# Shaping a minibinder for a Mucilaginibacter DUF4369 protein

The target is a DUF4369 domain-containing protein from Mucilaginibacter: MKRYKFFCIAALLLLCVQARAQYLSDYTGRPYYLKTNDGIQGSELLTDNWLKGTVDFANGKTANAILNYNVYGDELLFKSPQDSSVQAFVDPVKSFSIKGITLEGSDQTDMNFSNGFPAVDDQTAKTFYQVVGDGKVKLLHYYKKKVQESTGFASQVTTKTFITATSYYLFADNKMTKIKPSQKTILAALSDKADKIQEYVKANKVDFKSDAALAKLFSYYSSL

The starting minibinder is: QQYFDDDVDDDERRYGKQFFQQQYRDYSGSQQNKDFRFTDDDLIILKYFYQQNQQGGFRDGRIRQQFLQFFQAFLQRYQQQQ

Here is the predicted structure of the unmutated complex.
């Protein structure tokens, strides 16, 4: 009993390790050059640390990888498991999730990104958005950074720095609408449940500048 | 400049905050961002100095001295809130 149960358990563990290694080897990367290496201050990346995540490819395959998101170049990146080099996926990605993110001043959370939304402003169907609010009406956060020159008042040195230039979109009825999240704009978007949403907003003192608060509001909306 | 809609105002507020953090790091030598509290009046003033900096205005000693006065007053208020 003990010997063949140990053999079966060991065989199952070996199969799991093999399947995991096979999934990691089933995607191809290309080298990616970070603009931070050109002496630009700050970071072009969403997070300071590279984090575990999942990737859903357009061909239906999935993978686990160590991810970051390039918010300057609008590109999902991974660390090669062989040499830790920064790479981009060759195969088209439909969606991805980065787990355990801590942004400045926030608790750890998971962030889910998708593309395939209609073109708007300078974005295309290939552009990734964080899905902050999901359901019949979606609230999307577009993360973007730009390079800005500035002169220090004390040093008189001119430097280039990555700066944040993010925006939000509502997706409903196959239409993308740029918004500033506010009580007015969100209640208008969720008007079929307006009474309950207004009560929730008052009771929870919703901060419409907080993605975490907006995510909880949209989760509540979807439960109605 | 011709940025007068609500979207421009939000961007200018964010840029003003980031600009102040850059100036603080430049002045202090610290690599840390501080969790500063900005009033609406602070953000209006930072919008002005940010725009001046983008136009090369920090080469003008008068503008730099005005920013230094704001900067020092701001830090004094921040320390009183600790």
């Amino acid at each position: 009993m003990k010997r063949y149960k140990f053999f079966c358990i060991a065989a199952l563990l070996l199969l799991c390790v093999q399947a995991r290694a096979q999934y990691l080897s089933d995607y191809t990367g290309r080298p990616y050059y970070l603009k931070t290496n050109d002496g630009i201050q700050g970071s072009e990346l969403l997070t300071d640390n590279w984090l575990k995540g999942t990737v859903d490819f357009a061909n239906g395959k999935t993978a686990n990888a160590i991810l970051n998101y390039n918010v300057y170049g609008d590109e999902l990146l991974f660390k090669s498991p062989q040499d830790s080099s920064v790479q981009a996926f060759v195969d088209p990605v439909k969606s991805f999730s980065i787990k355990g993110i801590t942004l400045e001043g926030s608790d750890q959370t998971d962030m889910n990104f998708s593309n395939g939304f209609p073109a708007v402003d300078d974005q295309t169907a290939k552009t990734f958005y964080q899905v902050v609010g999901d359901g019949k009406v979606k609230l999307l956060h577009y993360y973007k950074k730009k390079v800005q020159e500035s002169t220090g008042f004390a040093s008189q040195v001119t430097t280039k720095t990555f700066i944040t230039a993010t925006s939000y979109y509502l997706f409903a009825d196959n239409k993308m609408t740029k918004i500033k999240p506010s009580q007015k704009t969100i209640l208008a978007a969720l008007s079929d449940k307006a009474d309950k949403i207004q009560e929730y907003v008052k009771a929870n003192k919703v901060d419409f500048k907080s993605d975490a608060a907006l995510a909880k509001l949209f989760s509540y909306y979807s439960s109605l | 400049q011709q940025y007068f809609d609500d979207d421009v105002d939000d961007d200018e507020r964010r840029y003003g905050k980031q600009f102040f953090q850059q100036q603080y790091r430049d002045y202090s030598g610290s690599q840390q961002n501080k969790d500063f509290r900005f009033t609406d009046d602070d953000l209006i003033i930072l919008k002005y100095f940010y725009q001046q900096n983008q136009q090369g205005g920090f080469r003008d000693g008068r503008i730099r001295q005005q920013f230094l006065q704001f900067f020092q007053a701001f830090l004094q208020r921040y320390q009183q809130q600790q």

All structures and effects on binding described here come from computational prediction, not laboratory measurement.

## Helices 1 and 2 along the target's strands

In the starting design, our incumbent, Arg14 on helix 1 rests against the target's Thr164, while Tyr50 on helix 2 touches and hydrogen-bonds to the target's Gln148. Is changing arginine 14 to methionine and tyrosine 50 to leucine harmful or helpful? Harmful, the prediction says, and no reliable bound arrangement emerges. Leucine cannot supply tyrosine's hydrogen bond, which may contribute, though either substitution could be responsible.

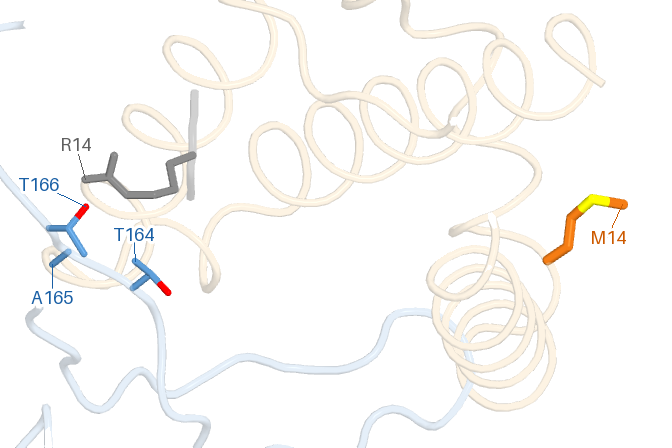
Arginine 14 (gray) to methionine (orange), overlaid on the earlier pose, with target Thr164, Ala165 and Thr166 in blue. Dashes in these pictures mark polar contacts in a single prediction; the description keeps to bonds found in a majority of the models.

The binder's Gln18 lies against target Ile163, and its Gln54 hydrogen-bonds to target Gln148. Could glutamine 18 to methionine, with glutamine 54 to asparagine, weaken the interaction? Unlikely; predicted binding stays similar, and the incumbent remains. Met18 still meets Ile163, and Asn54 touches Gln148 without the hydrogen bond. The binder's Gln22 also loses its bond to target Ser150. Perhaps methionine's nonpolar contact offsets these losses.

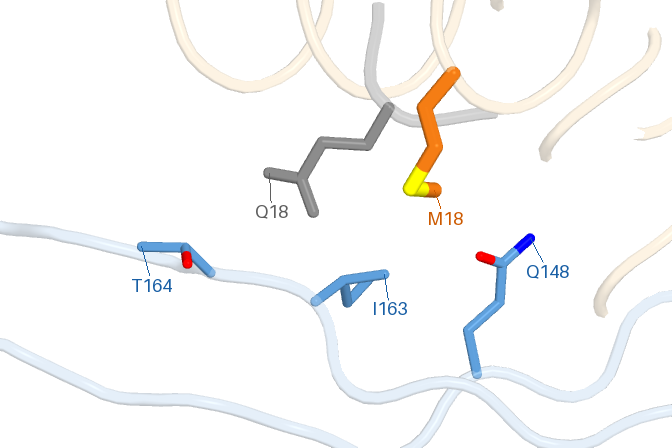
Glutamine 18 to methionine, with target Gln148, Ile163 and Thr164.

Return to the binder's Arg14 and Gln18, against target Thr164 and Ile163. Would arginine 14 to lysine and glutamine 18 to leucine be worth keeping? No, predicted binding declines sharply, and the binder cannot be placed with confidence. Lysine keeps the charge and leucine ought to suit an isoleucine neighbour, so the contacts do not explain this loss.

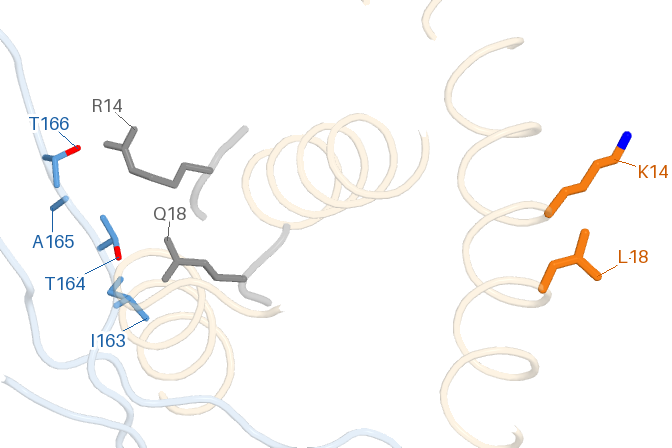
Glutamine 18 to leucine and arginine 14 to lysine, overlaid on the earlier pose beside target Ile163 through Thr166.

## Around the target's Phe153 loop

On binder helix 3, Arg64 and Phe71 both press against target Phe153, and Arg64 also reaches target Gln156. Would arginine 64 to alanine and phenylalanine 71 to aspartate compromise the binder's hold? Yes, severely, by prediction, leaving no dependable model of the complex. Alanine removes most of a long side chain and aspartate puts charge beside a nonpolar ring, so both plausibly spoil the pocket around Phe153.

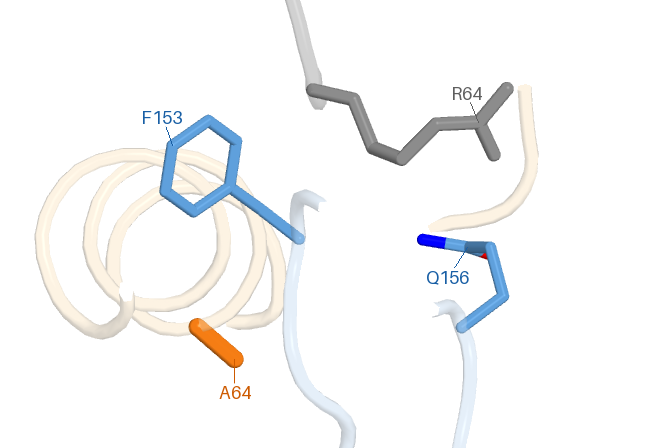
Arginine 64 to alanine, overlaid on the earlier pose beside target Phe153 and Gln156.

The binder's Asp7 has no lasting target contact. Its Asp26, however, touches target Gly152 and hydrogen-bonds to the backbone of Ala154 and Ser155 and to the Ser155 side chain. Is aspartate 7 to glutamate, with aspartate 26 to lysine, harmful or helpful? Very harmful, apparently: predicted binding drops steeply and the placement becomes uncertain. Lysine is the likelier cause, since it cannot accept hydrogen bonds from the loop as a carboxylate can.

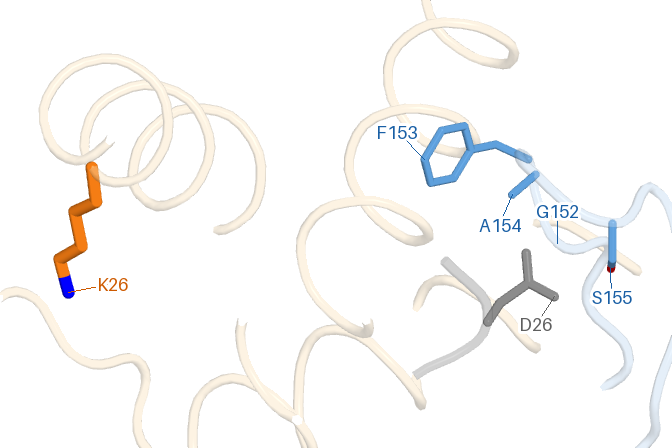
Aspartate 26 to lysine, overlaid on the earlier pose beside target Gly152 through Ser155.

One turn from the loop-gripping Asp26, the binder's Gln22 hydrogen-bonds to target Ser150 and leans on target Thr161. Could glutamine 22 to phenylalanine and aspartate 26 to asparagine weaken the interaction? Yes, it is expected to weaken greatly, with no convincing bound structure. Phenylalanine lacks glutamine's polar tip and asparagine lacks aspartate's charge; either loss might loosen this polar network.

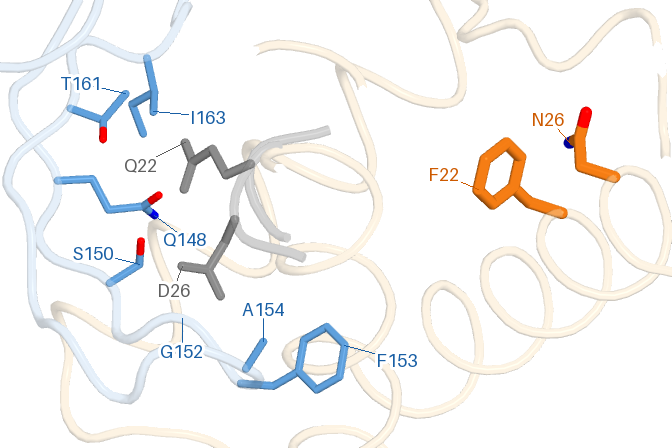
Aspartate 26 to asparagine and glutamine 22 to phenylalanine, overlaid on the earlier pose near target Ser150, Gly152, Ala154 and Thr161.

Val8, in a binder loop, only grazes target Lys180, whereas Phe71 meets target Phe153. If valine 8 to serine and phenylalanine 71 to leucine were adopted, would they be worth keeping? No, computed binding declines, and the new contacts are uncertain. Leucine is still nonpolar, but may cover Phe153 less well than a ring does.

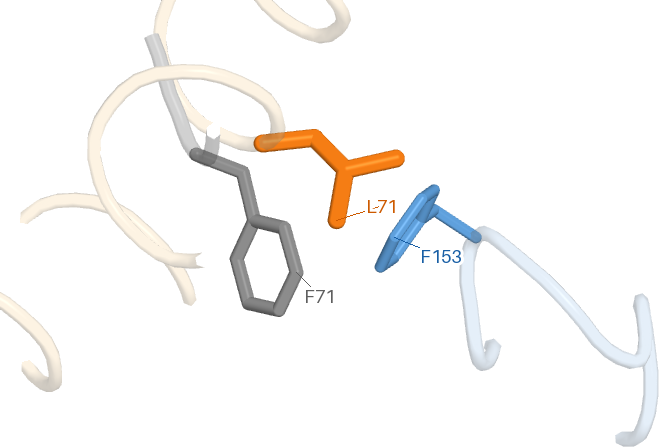
Phenylalanine 71 to leucine, overlaid on the earlier pose beside target Phe153.

The binder's Arg13 has no regular target partner, unlike Phe71 against target Phe153. Would arginine 13 to glutamate and phenylalanine 71 to histidine compromise the hold? Yes, the predicted loss is large, and no clear docking remains. Histidine's ring may be too small and polar here, although the charge reversal at 13 could also matter.

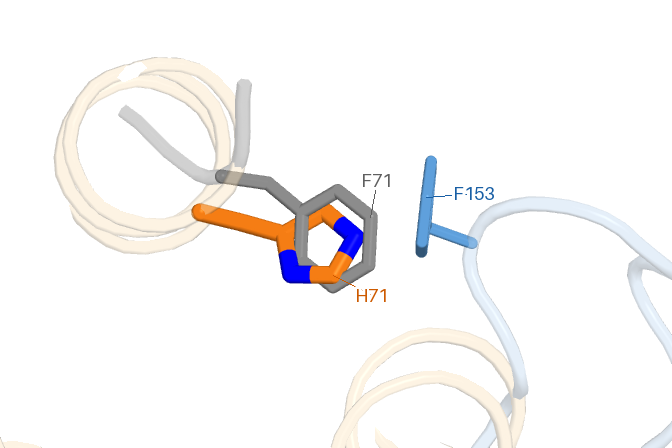
Phenylalanine 71 to histidine, overlaid on the earlier pose beside target Phe153.

The binder's Leu68 also borders target Phe153, while its Gln18 sits on target Ile163. Do glutamine 18 to valine and leucine 68 to glycine harm or help? They harm predicted binding, and the binder's position is unresolved. Glycine removes a nonpolar side chain, and both new residues favor helices less, so packing and folding might each suffer.

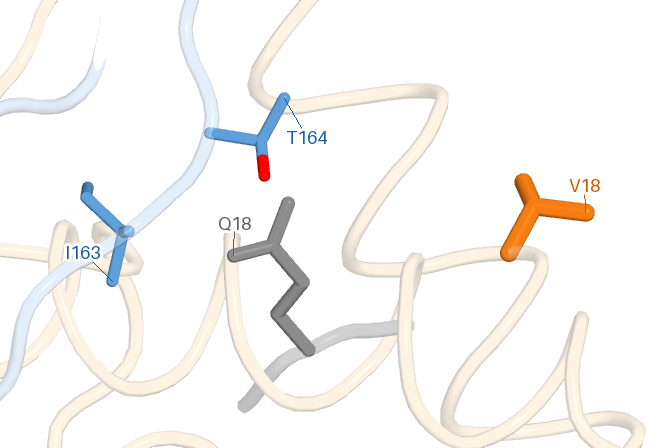
Glutamine 18 to valine, overlaid on the earlier pose beside target Ile163 and Thr164.

## The rim of the interface

The starting design is still the incumbent, and neither its loop residue Arg37 nor Gln55 on helix 2 consistently touches the target. Could arginine 37 to glutamate and glutamine 55 to arginine weaken the interaction? Unlikely; they are predicted to strengthen it. Neither new residue makes a lasting target contact either, so the gain has no direct explanation at the interface. This design becomes the incumbent, and both substitutions carry forward.

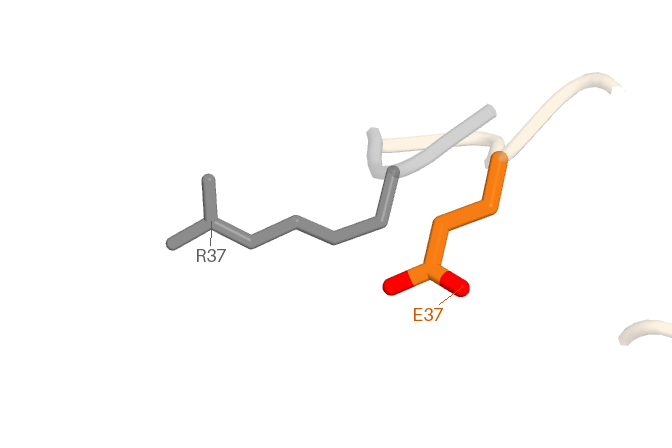
Arginine 37 to glutamate, with no target residue near enough to show.

The binder's Asp11 on helix 1 brushes target Ala165 and Thr166, and its loop residue Arg59 just reaches target Gln156. Would aspartate 11 to isoleucine and arginine 59 to threonine be worth adopting? No, modelled binding falls steeply, with no trustworthy complex. Such faint contacts do not account for so large an effect.

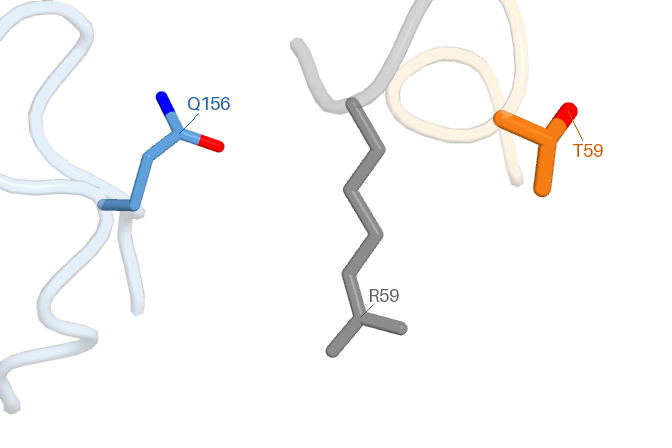
Arginine 59 to threonine, overlaid on the earlier pose beside target Gln156.

## Helix 1 and its neighbours

In the incumbent, Arg14 hydrogen-bonds to the target backbone at Thr164 and Thr166, and Phe71 still meets target Phe153. Would arginine 14 to histidine and phenylalanine 71 to isoleucine compromise the hold? Yes, it is expected to loosen greatly, and the contacts cannot be read reliably. Histidine may miss that backbone, and isoleucine may fit Phe153 poorly.

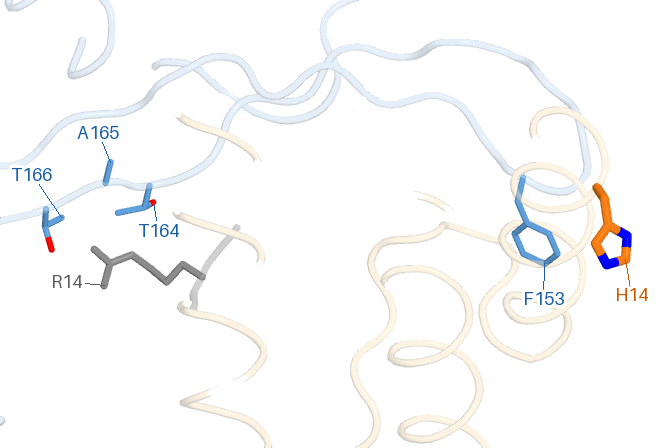
Arginine 14 to histidine, overlaid on the earlier pose with target Phe153 and Thr164 through Thr166.

The binder's Tyr15 rests on target Ile163 and bonds through its own backbone to target Gln148; on helix 3, Phe67 flanks target Phe153. Is tyrosine 15 to leucine, with phenylalanine 67 to tyrosine, harmful or helpful? Strongly harmful, by prediction, with no settled binding mode. Leucine offers the strand less surface, and the added hydroxyl at 67 could crowd the pocket.

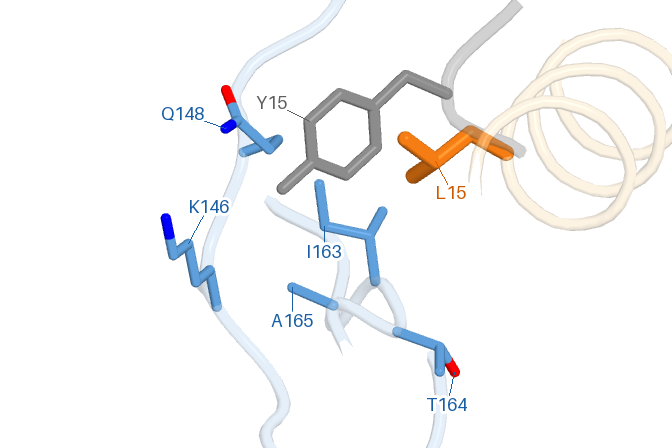
Tyrosine 15 to leucine, with target Lys146, Gln148 and Ile163 through Ala165.

Consider Tyr15 again, on target Ile163, together with Phe58, a binder loop residue against target Phe153. Could tyrosine 15 to glutamate and phenylalanine 58 to leucine weaken the interaction? Yes, the computed weakening is large, and the bound geometry is in doubt. Both substitutions remove aromatic rings, so lost nonpolar contact is a reasonable guess.

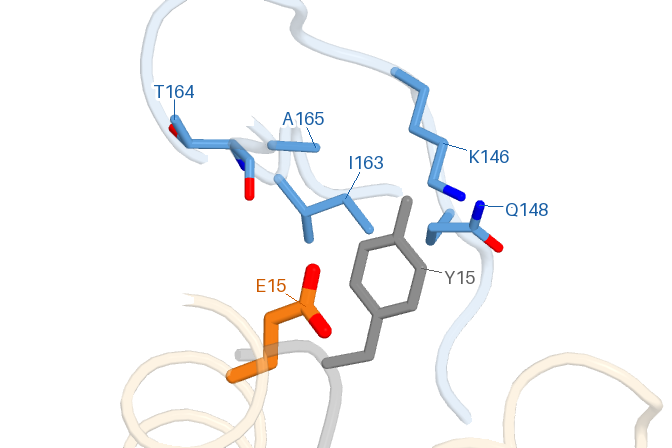
Tyrosine 15 to glutamate, with target Lys146, Gln148 and Ile163 through Ala165.

The binder's Asp10 forms a salt bridge with target Lys180, while its Asp26 bonds to target Ala154 and Ser155. Would aspartate 10 to leucine and aspartate 26 to glutamate deserve keeping? No, predicted binding is far poorer, and no credible placement appears. Leucine cannot form the bridge, and glutamate, despite keeping the charge, may be too long for the loop.

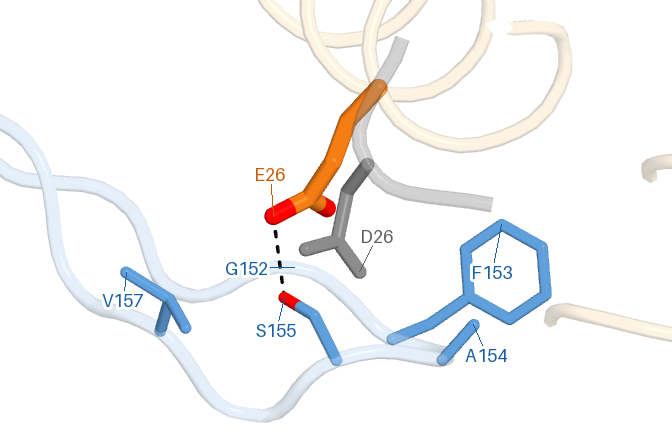
Aspartate 26 to glutamate, with target Gly152 through Ser155 and Val157.

The binder's Phe19 covers target Ser150, and its Gln23 touches target Phe153 while hydrogen-bonding to the backbone there and at Thr151. Would phenylalanine 19 to methionine and glutamine 23 to asparagine compromise the hold? Yes, badly, according to the prediction, which leaves the arrangement unclear. Asparagine may fall short of the backbone, and methionine lacks the ring's flat face.

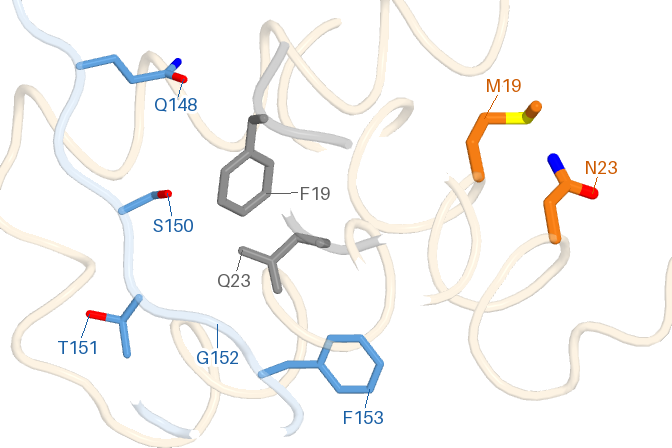
Glutamine 23 to asparagine and phenylalanine 19 to methionine, overlaid on the earlier pose near target Gln148 and Ser150 through Phe153.

The binder's Arg14 bonds to the target backbone at Thr164 and Thr166, while Ile63 on helix 3 has no persistent target contact. Is arginine 14 to glutamine, with isoleucine 63 to methionine, harmful or helpful? Very helpful, the prediction says, and this design becomes the incumbent.

Gln14 lies against target Ala165 and keeps a bond to the Thr166 backbone; Met63 gains no regular target partner. The binder's Asp11 now forms a salt bridge with target Lys144, and its Tyr15 gains contact with target Lys146 and Thr164. A shorter, neutral amide may let helix 1 settle better near those lysines, though Met63 could contribute indirectly.

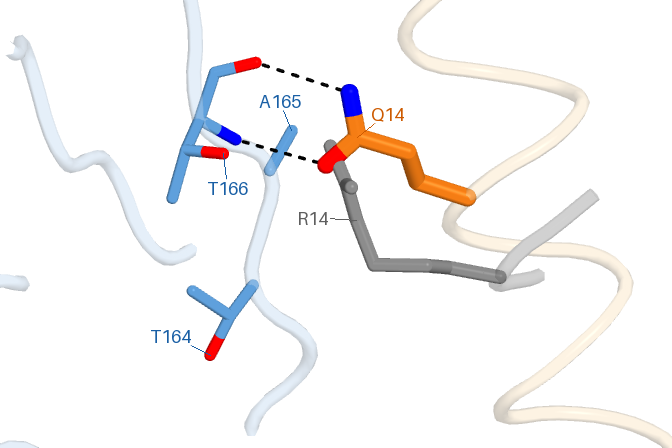
Arginine 14 to glutamine, with target Thr164, Ala165 and Thr166.

## The whole interface

The best design overall carries Gln14, Glu37, Arg55 and Met63. It is predicted to bind far better than the starting design, through a confidently modelled interface.

Its sequence is: QQYFDDDVDDDERQYGKQFFQQQYRDYSGSQQNKDFEFTDDDLIILKYFYQQNQRGGFRDGRMRQQFLQFFQAFLQRYQQQQ

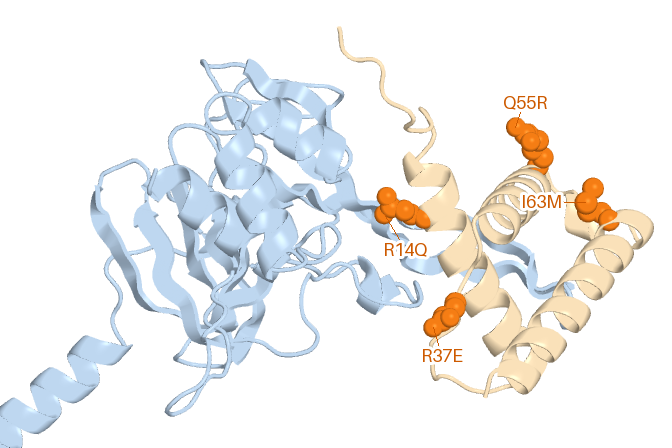
The final complex, with the target pale blue, the binder pale orange and side chains that differ from the start as orange spheres.

What does this target want from a binder? The substitutions come in pairs, so lessons about single positions are inferences. The predictions favor a largely nonpolar, aromatic pocket for target Phe153, lined by the binder's Tyr27, Phe58, Arg64, Phe67, Leu68 and Phe71. They also favor polar side chains of suitable reach along the same stretch: the binder's Gln23 and Asp26 at the target backbone, and its Gln22 at target Ser150. On helix 2, Tyr50 and Gln54 bond to target Gln148, and the untested Asn53 bonds to the target backbone at Thr151.

Along the strands, the predictions favor a broad aromatic residue at binder position 15, a neutral amide at 14, and aspartates at 10 and 11 facing the target's lysines. Positions 18 and 54 show some latitude, tolerating methionine and asparagine together. The clearest things to avoid are shrinking the pocket's side chains or making them more polar, especially at Phe71, and altering the length or charge of Asp26.